The target was the ferric uptake regulation protein, a bacterial transcription regulator that responds to iron; the sequence shown may be one domain of it. The binder was a nanobody, and both chains are numbered sequentially from their first residue as shown. All the complexes described here were modelled, so each effect on binding is a computed expectation and not a laboratory result. Whether any of these designs really binds is unknown.

Target sequence: MEKRHTIEFYKKLGLKITPQRLAILEYLENNRDHPSAEDIYNALKDRFPSMSFATVYNTLEVLMEKGLVKELGIDSSKKRFDPVVHTHHHFICKKCGRILDVERNFEITIPPELKDCDIVDFQVVFSGFCPNCKNK

Starting design: QVQLVESGGGLVQAGGSLRLSCAASGITEVLPQMAWYRQDPGKQRALVARILLLGATKYDDSVKGRFTISRDNAKNTVHLQMNSLKPEDTAVYYCNAVAALSQREYWGQGTQVTVSS

This is the structural model for those sequences.
């Protein structure tokens, strides 16, 4: 019932939502691993044998366009995705690529260089070595 | 134009329950995230619970198991069922929402919750 209500809501916004597209967003909401498109494809391909990698990637682009998913620009090797659209912060391990949520708030003074800008977001990103990688 | 209006706060004895509600009006876009924050006297607002569009939740550890956040996407409402209330739960509670396309963050005016021992 909740899923059916959500599909009808998306239709009112002009989104064509399929069971595959809904499953992609559900995967993101329930997995805090900050997955790539490849991770999502591999996780869902057995449930949706006809789903292509291109379908996953195109779905993510539509979700980003509609503001339901953010791309994290913190892993230079591949795009990572996050359904938590409110400003929050991350750590990335330089060795294994693990991304962790940082749940604390940071107070940032907007620099004078940006005084005339309409600031809509900022991110604090820590990089280094996670506990598993720090001695290697 | 966009307004979040909280209700359901008040005075309650320890061990009691309250249900907070928040109605969002003037909204023309999807709200992928809705939340409840609290503010203690002299402190900054802190997340109590957050709920995403398809129902995934996050709770502060101090309320996990006692509070339940829920939302009605058709009505743009969010609720916080607060059970087993403790004096430490006394605070002003704020409704929060993030809009999808504008990425704007909206806040309610706050509702006082007071838990007496």

In the starting model, the nanobody's CDR2 lay against helices of the target. Binder Leu54 sat deepest in that contact, packed among target Thr6, Leu22, Leu25, Glu26 and Glu29. The backbones of binder Leu53, Leu54, Gly55 and Ala56 hydrogen-bonded to target Glu29. From CDR1, Val30 met target Phe9 and Leu13, while Pro32 met Leu68 and Val85. CDR3 covered the target loops around Gly67 and His86, where binder Glu105 hydrogen-bonded to His86. This design was the first incumbent.

## Variant 1: p.Leu52Pro

Leu52, in the binder's CDR2, packed on target Glu29 and Val84. Proline replaced it with a smaller, more rigid residue. The substitution was predicted to destabilize the complex severely, and the incumbent stayed in place. No reliable placement of Pro52 emerged, so its contacts cannot be described. Proline's restricted backbone may have suited this loop poorly.

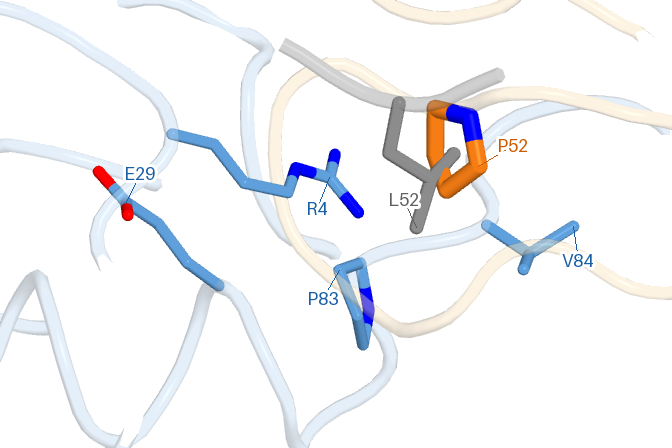
Close-up of p.Leu52Pro, with the old side chain gray, the new one orange and target residues Arg4, Glu29, Pro83 and Val84 blue. Throughout, dashed lines are the polar contacts of just the one model drawn; the text goes by what most predictions agree on, which may be fewer bonds.

## Variant 2: p.Pro32Lys with p.Glu105Thr

Binder Pro32 (CDR1) packed on target Leu68 and Val85. Binder Glu105 (CDR3) packed on target His86 and hydrogen-bonded to it. The paired substitutions were expected to reduce affinity, and neither was kept. Lys32 still packed on Leu68 and Val85, and its side chain hydrogen-bonded to the backbone of target Pro83. Thr105 held no lasting contact, and the backbone bond from binder Ala56 to Glu29 disappeared. The lost polar contact at His86 may have contributed, but the pair does not show which substitution was responsible.

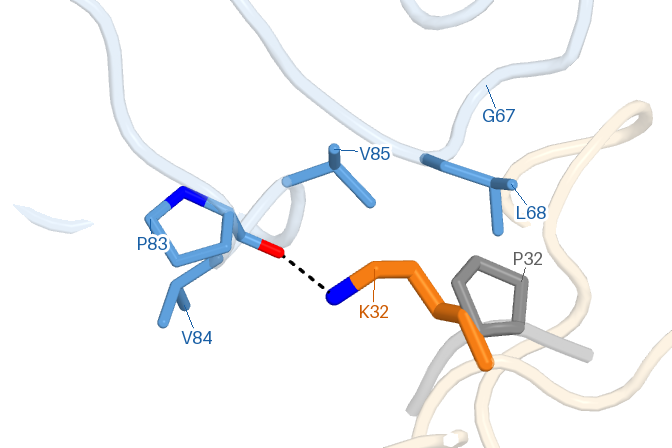
Close-up of p.Pro32Lys beside target residues Gly67, Leu68, Pro83, Val84 and Val85.

## Variant 3: p.Leu54Phe with p.Gln103Ile

Binder Leu54 filled the helix contact described above. Gln103, in CDR3, only brushed target Gly67 and Val85. Together, the substitutions were predicted to weaken binding, and the incumbent was retained. Phe54 packed on target Tyr10, Leu25 and Glu29 and kept its backbone bond to Glu29, but it no longer met Thr6, Leu22 or Glu26. Ile103 had no steady contact, and binder Leu53 lost its packing on Tyr10. The larger aromatic ring may have fitted this space less well than leucine, though the pair leaves that unproven.

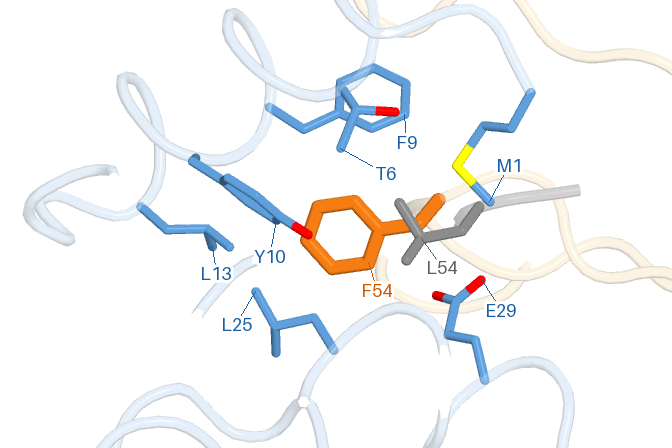
Close-up of p.Leu54Phe beside target residues Met1, Thr6, Phe9, Tyr10, Leu13, Leu25 and Glu29.

## Variant 4: p.Pro32Ala with p.Ala56Gly

Pro32 was again the CDR1 residue against target Leu68 and Val85. Ala56, in CDR2, packed on target Glu29 and hydrogen-bonded to it through its backbone. This pair was predicted to strengthen binding, and both substitutions were carried forward in a new incumbent. Ala32 made only light contact with target Gly67, Leu68 and Val85. Gly56 kept the backbone bond to Glu29 without the packing, and binder Leu53 again lost Tyr10. The contacts do not explain the gain, and neither substitution can be credited alone.

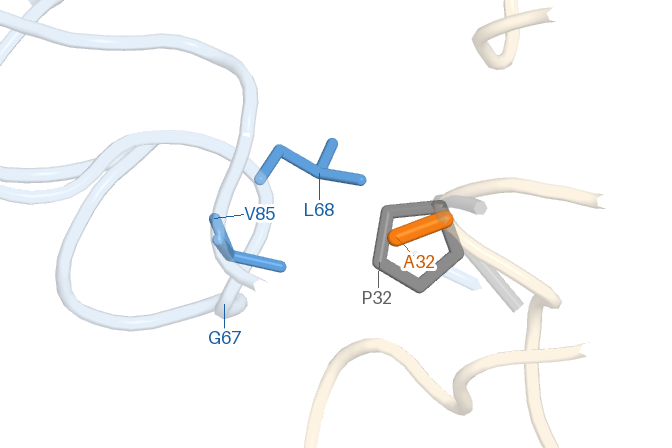
Close-up of p.Pro32Ala beside target residues Gly67, Leu68 and Val85.

## Variant 5: p.Leu54Phe

This substitution was now made alone. In the new incumbent, binder Leu54 packed on target His5, Leu22, Leu25, Glu26 and Glu29, with its backbone bonded to Glu29. Phenylalanine was expected to reduce affinity sharply, and leucine was kept. Phe54 reached target Phe9, Tyr10, Leu13, Leu25 and Glu29 and preserved its own backbone bond, but the neighboring bond from binder Leu53 to Glu29 was lost. The bulkier ring probably disturbed the loop around it.

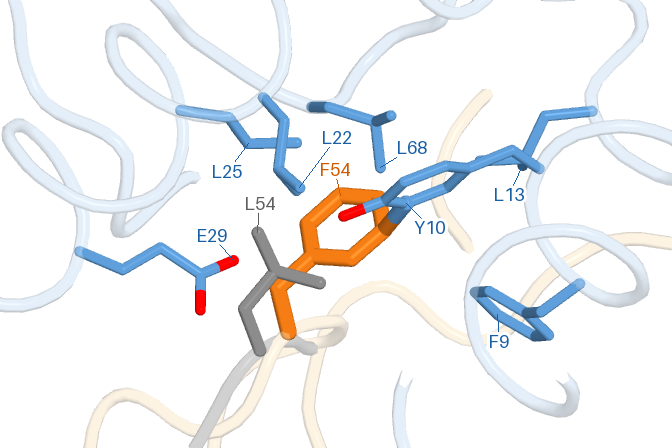
Close-up of p.Leu54Phe beside target residues Phe9, Tyr10, Leu13, Leu22, Leu25, Glu29 and Leu68.

## Variant 6: p.Ala32Thr

Ala32 lightly touched target Gly67, Leu68 and Val85 from CDR1. Threonine added some size and a hydroxyl group. Affinity was predicted to remain about the same, so alanine stayed. Thr32 packed on Leu68, and the side chain of binder Gln44 gained a hydrogen bond to the backbone of target Asn105. Binder Glu105, however, lost its contacts with His86. These gains and losses may have offset one another.

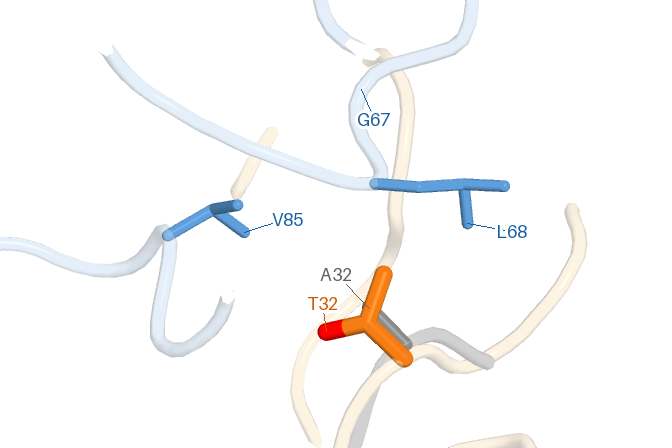
Close-up of p.Ala32Thr beside target residues Gly67, Leu68 and Val85.

## Variant 7: p.Val30Phe

Binder Val30, in CDR1, packed on target Leu13. Phenylalanine offered a much larger hydrophobic surface. The result was a large predicted destabilization of the complex, and valine was kept. Phe30 did pack on target Phe9, Lys12 and Leu13, but the backbone bonds from binder Leu53, Gly55 and Gly56 to Glu29 were lost. The added bulk may have pushed CDR2 away from its helix.

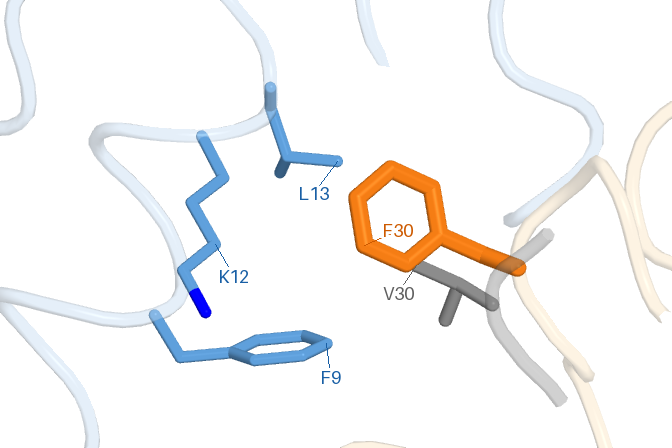
Close-up of p.Val30Phe beside target residues Phe9, Lys12 and Leu13.

## Variant 8: p.Gln33Ser

Gln33, at the end of CDR1, made only slight contact with target Val84 and His86. Serine was smaller but still polar. It was predicted to strengthen binding and joined the incumbent. Ser33 itself had no steady contact with the target. Elsewhere, the side chain of binder Gln44 packed on target Asn105 and hydrogen-bonded to its backbone, while Glu105 lost His86. The new contact at Asn105 may have helped, but a similar hydrogen bond had brought no clear benefit with Thr32, so the cause remains uncertain.

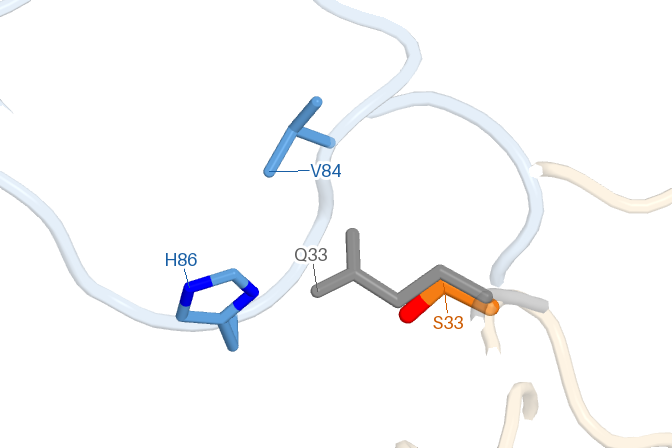
Close-up of p.Gln33Ser beside target residues Val84 and His86.

## Variant 9: p.Leu54Val

In this incumbent, binder Leu54 packed on target Tyr10, Leu25, Glu26 and Glu29 and kept its backbone bond to Glu29. Valine is also hydrophobic but has a shorter side chain. Binding was predicted to weaken greatly, so leucine remained. The model gave no trustworthy position for Val54. Its shorter side chain may have filled the contact incompletely.

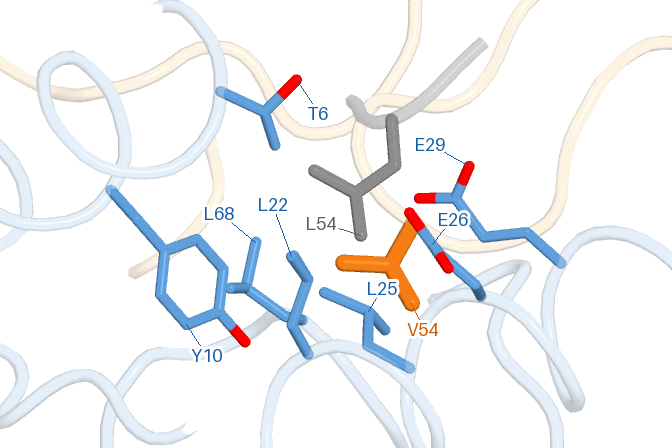
Close-up of p.Leu54Val, laid onto the earlier design's pose, beside target residues Thr6, Tyr10, Leu22, Leu25, Glu26, Glu29 and Leu68.

## Variant 10: p.Leu54Glu

The same leucine, with the same contacts, was next replaced by a negatively charged residue. Glutamate was expected to reduce affinity by a wide margin, and the incumbent was unchanged. Once more, the residue could not be placed with confidence. A likely reason is repulsion from target Glu26 and Glu29, together with the loss of a hydrophobic side chain.

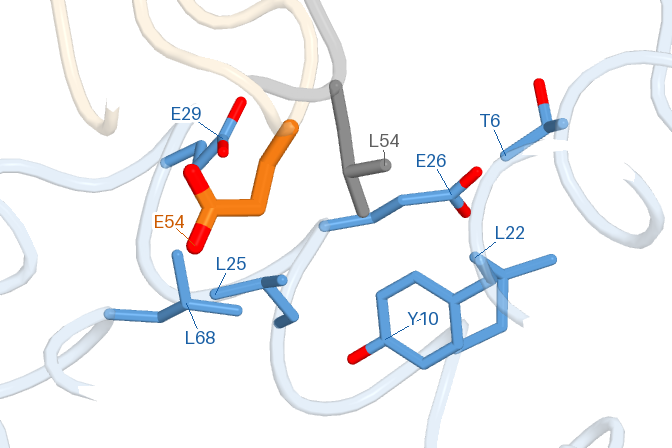
Close-up of p.Leu54Glu, laid onto the earlier design's pose, beside target residues Thr6, Tyr10, Leu22, Leu25, Glu26, Glu29 and Leu68.

## Variant 11: p.Ala32Ser with p.Leu54Ile

Binder Ala32 still sat lightly against target Gly67, Leu68 and Val85, and Leu54 held the same helix contacts. Together, the substitutions were predicted to leave binding essentially unchanged, and neither was adopted. Ser32 touched the same residues as alanine. Ile54 kept leucine's packing and its backbone bond to Glu29. Isoleucine matches leucine in size and hydrophobicity, which may be why it was tolerated.

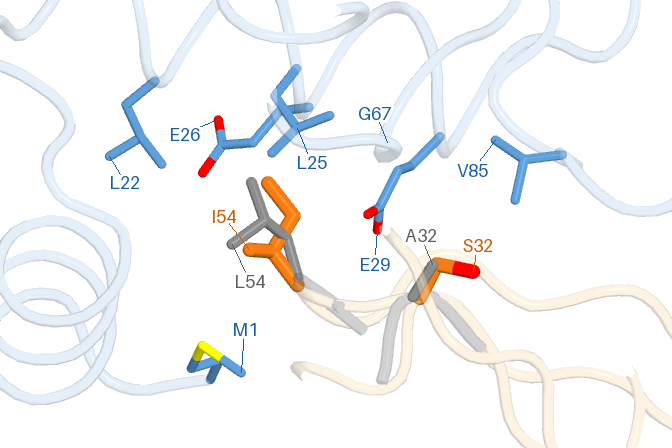
Close-up of p.Leu54Ile and p.Ala32Ser beside target residues Met1, Leu22, Leu25, Glu26, Glu29, Gly67 and Val85.

## Variant 12: p.Leu52Tyr with p.Gly56Asp

Binder Leu52 packed on target Glu29, Pro83 and Val84, and the backbone of Gly56 hydrogen-bonded to Glu29. The pair was predicted to destabilize the complex strongly, and both substitutions were dropped. Neither new residue had a dependable position. Negative Asp56 may have been repelled by Glu29, but the effect of Tyr52 cannot be separated from it.

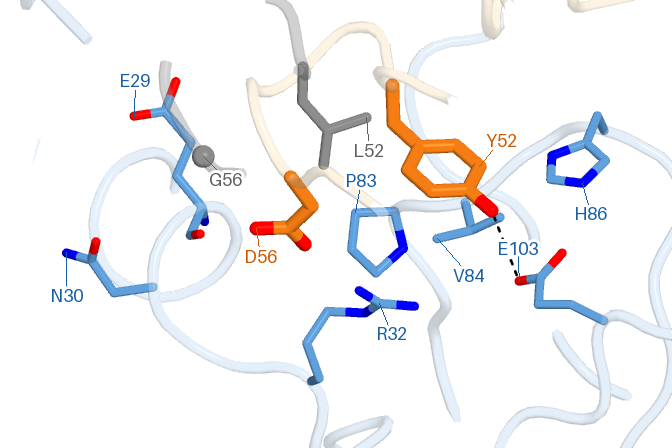
Close-up of p.Leu52Tyr and p.Gly56Asp beside target residues Glu29, Asn30, Arg32, Pro83, Val84, His86 and Glu103.

## Variant 13: p.Ala32Trp with p.Leu52Lys

Ala32 had its light contacts with target Gly67, Leu68 and Val85, and binder Leu52 packed on Glu29, Pro83 and Val84. Affinity was expected to fall heavily with this pair, so the incumbent was kept. Neither residue was placed reliably. Tryptophan may have been too large for its position, and lysine replaced a hydrophobic side chain with a charged one. Their shares of the loss are unknown.

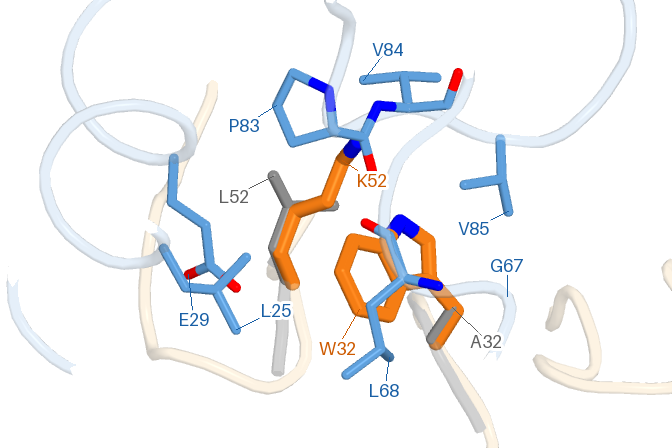
Close-up of p.Leu52Lys and p.Ala32Trp, laid onto the earlier design's pose, beside target residues Leu25, Glu29, Gly67, Leu68, Pro83, Val84 and Val85.

## Variant 14: p.Ala100Ser

Binder Ala100, in CDR3, packed on target Gly67. Serine added a hydroxyl group with little extra bulk. No clear change in affinity was predicted, and alanine was retained. Ser100 packed on Gly67 as before, consistent with the similar size of the two residues.

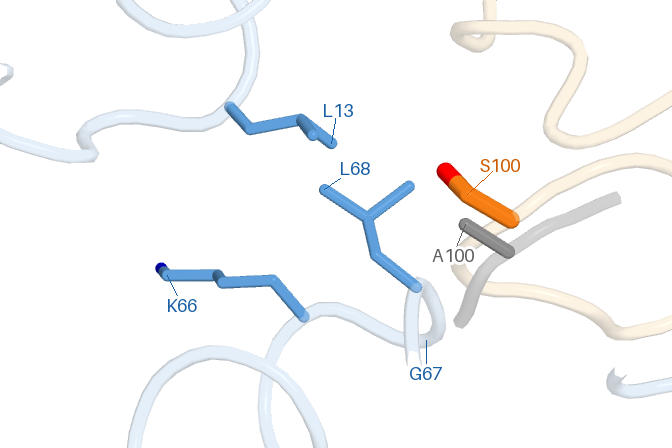
Close-up of p.Ala100Ser beside target residues Leu13, Lys66, Gly67 and Leu68.

## Variant 15: p.Lys58Asn with p.Leu101Gly

Binder Lys58, in CDR2, packed on target Glu103 and formed a salt bridge with it, but also lay near the like charge of target Arg32. Binder Leu101, in CDR3, packed on target Lys66. The pair was predicted to stabilize the complex, and both substitutions entered the new incumbent. Asn58 hydrogen-bonded to Arg32, while Gly101 only grazed Lys66. Binder Glu105 packed on His86 again, and Ala100 lost Gly67. Removing a positive charge near Arg32 may have helped, but the contribution of Gly101 was not isolated.

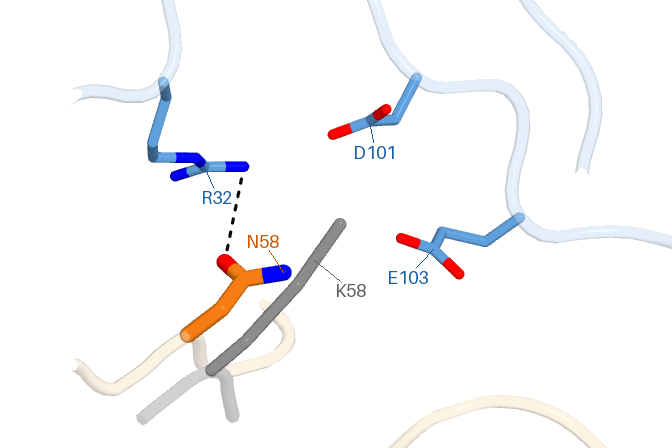
Close-up of p.Lys58Asn beside target residues Arg32, Asp101 and Glu103.

## Variant 16: p.Leu52Pro with p.Gly101Ile

Binder Leu52 now packed on target Glu29 and Pro83, and Gly101 lightly touched Lys66. The pair was predicted to weaken binding drastically, and the incumbent stood. The whole pose shifted. Pro52 packed on target Val84 and made a backbone bond to Arg4, while Ile101 had only light contact with Lys66 and Gly67. Binder Gln44 lost its bond to Asn105. Proline alone had also fared very badly, so it probably contributed here.

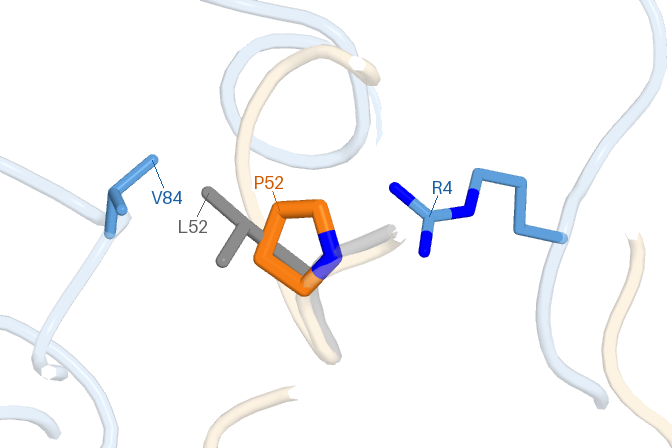
Close-up of p.Leu52Pro, with the old binder laid onto the new pose, beside target residues Arg4 and Val84.

## Variant 17: p.Leu53Phe with p.Gln103His

Binder Leu53 packed on target Phe9 and Leu68, with a backbone bond to Glu29. Gln103 packed on target Val85. Binding was predicted to stay much the same, and neither substitution was kept. Phe53 held the backbone bond and also packed on Tyr10 and Leu13. His103 packed on Gly67 and Val85, and its side chain hydrogen-bonded to their backbones. Why these added contacts brought no predicted gain is not clear from the model.

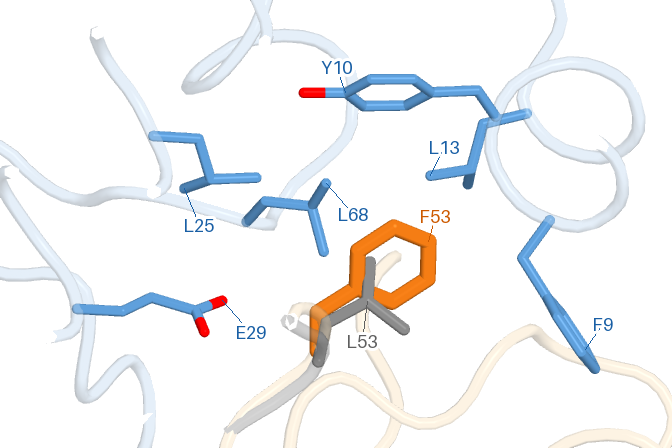
Close-up of p.Leu53Phe beside target residues Phe9, Tyr10, Leu13, Leu25, Glu29 and Leu68.

## Variant 18: p.Leu52Met with p.Gly56Arg

Binder Leu52 packed on target Glu29 and Pro83, and Gly56 gave its backbone bond to Glu29. These substitutions were expected to reduce affinity greatly, and both were rejected. Met52 kept those contacts and added Val84. Arg56 packed on target Glu29 and Asn30, but the backbone bonds from positions 55 and 56 to Glu29 were gone. The bulk of arginine may have disrupted this tight stretch, although the pair does not isolate it.

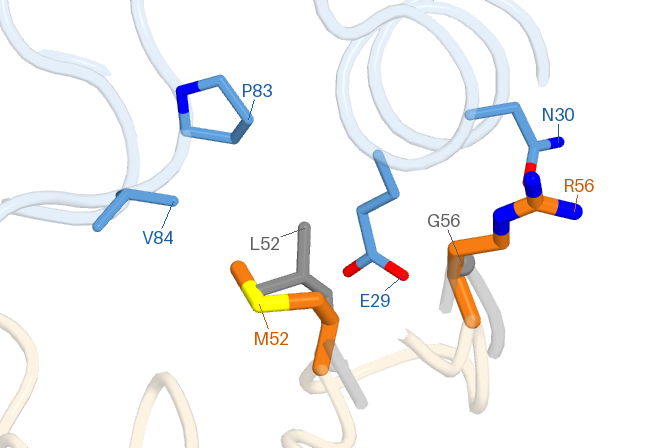
Close-up of p.Leu52Met and p.Gly56Arg beside target residues Glu29, Asn30, Pro83 and Val84.

## The final design

The incumbent after p.Lys58Asn and p.Leu101Gly remained the best overall. It also carried p.Pro32Ala, p.Ala56Gly and p.Gln33Ser, and it was predicted to bind far more strongly than the starting design. In its confidently modelled interface, binder residues 53 to 56 all kept backbone bonds to target Glu29, and binder Arg50 formed a salt bridge with Glu103.

Final design: QVQLVESGGGLVQAGGSLRLSCAASGITEVLASMAWYRQDPGKQRALVARILLLGGTNYDDSVKGRFTISRDNAKNTVHLQMNSLKPEDTAVYYCNAVAAGSQREYWGQGTQVTVSS

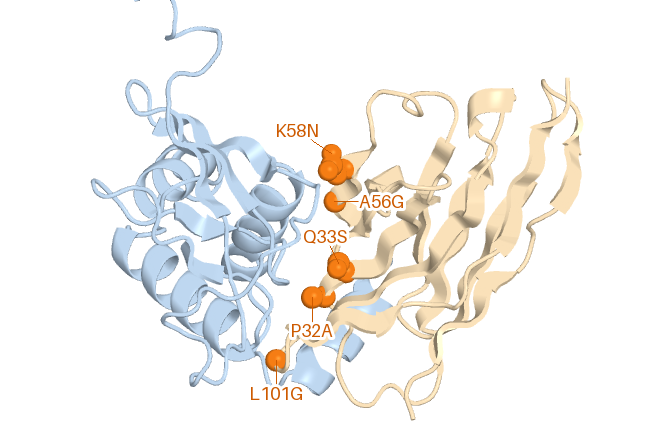
The whole final complex, with the target pale blue, the binder pale orange and the side chains that differ from the start shown as orange spheres.

## What this target wants from a binder

The predictions favor a compact CDR2 lying against the target's helices, with its backbone bonded to Glu29. Position 54 carries much of this contact and needs a hydrophobic side chain of leucine's size. Isoleucine appeared tolerated, whereas valine, phenylalanine and glutamate were all unfavorable. Leucine also served best at position 52. Proline failed there alone, while tyrosine, lysine and methionine failed only in pairs, so their own effects are less certain.

Valine suited position 30, where phenylalanine gained packing but cost backbone bonds. Glycine at 56 belonged to the best design, and the variants with aspartate or arginine there fared badly, again alongside changes at 52. Position 32 accepted small residues such as alanine, threonine and probably serine. Serine was favored over glutamine at 33, and position 100 accepted either alanine or serine.

Near target Arg32 and Glu103, asparagine at 58 together with glycine at 101 was favored, though their shares are unknown. The value of Glu105 is also unsettled, because its contact with His86 came and went without tracking the predicted outcome.

The main things to avoid are negative charge facing target Glu26 and Glu29, and bulk that disturbs the CDR2 backbone. Extra contacts alone were a poor guide: larger side chains often touched more of the target without any predicted benefit.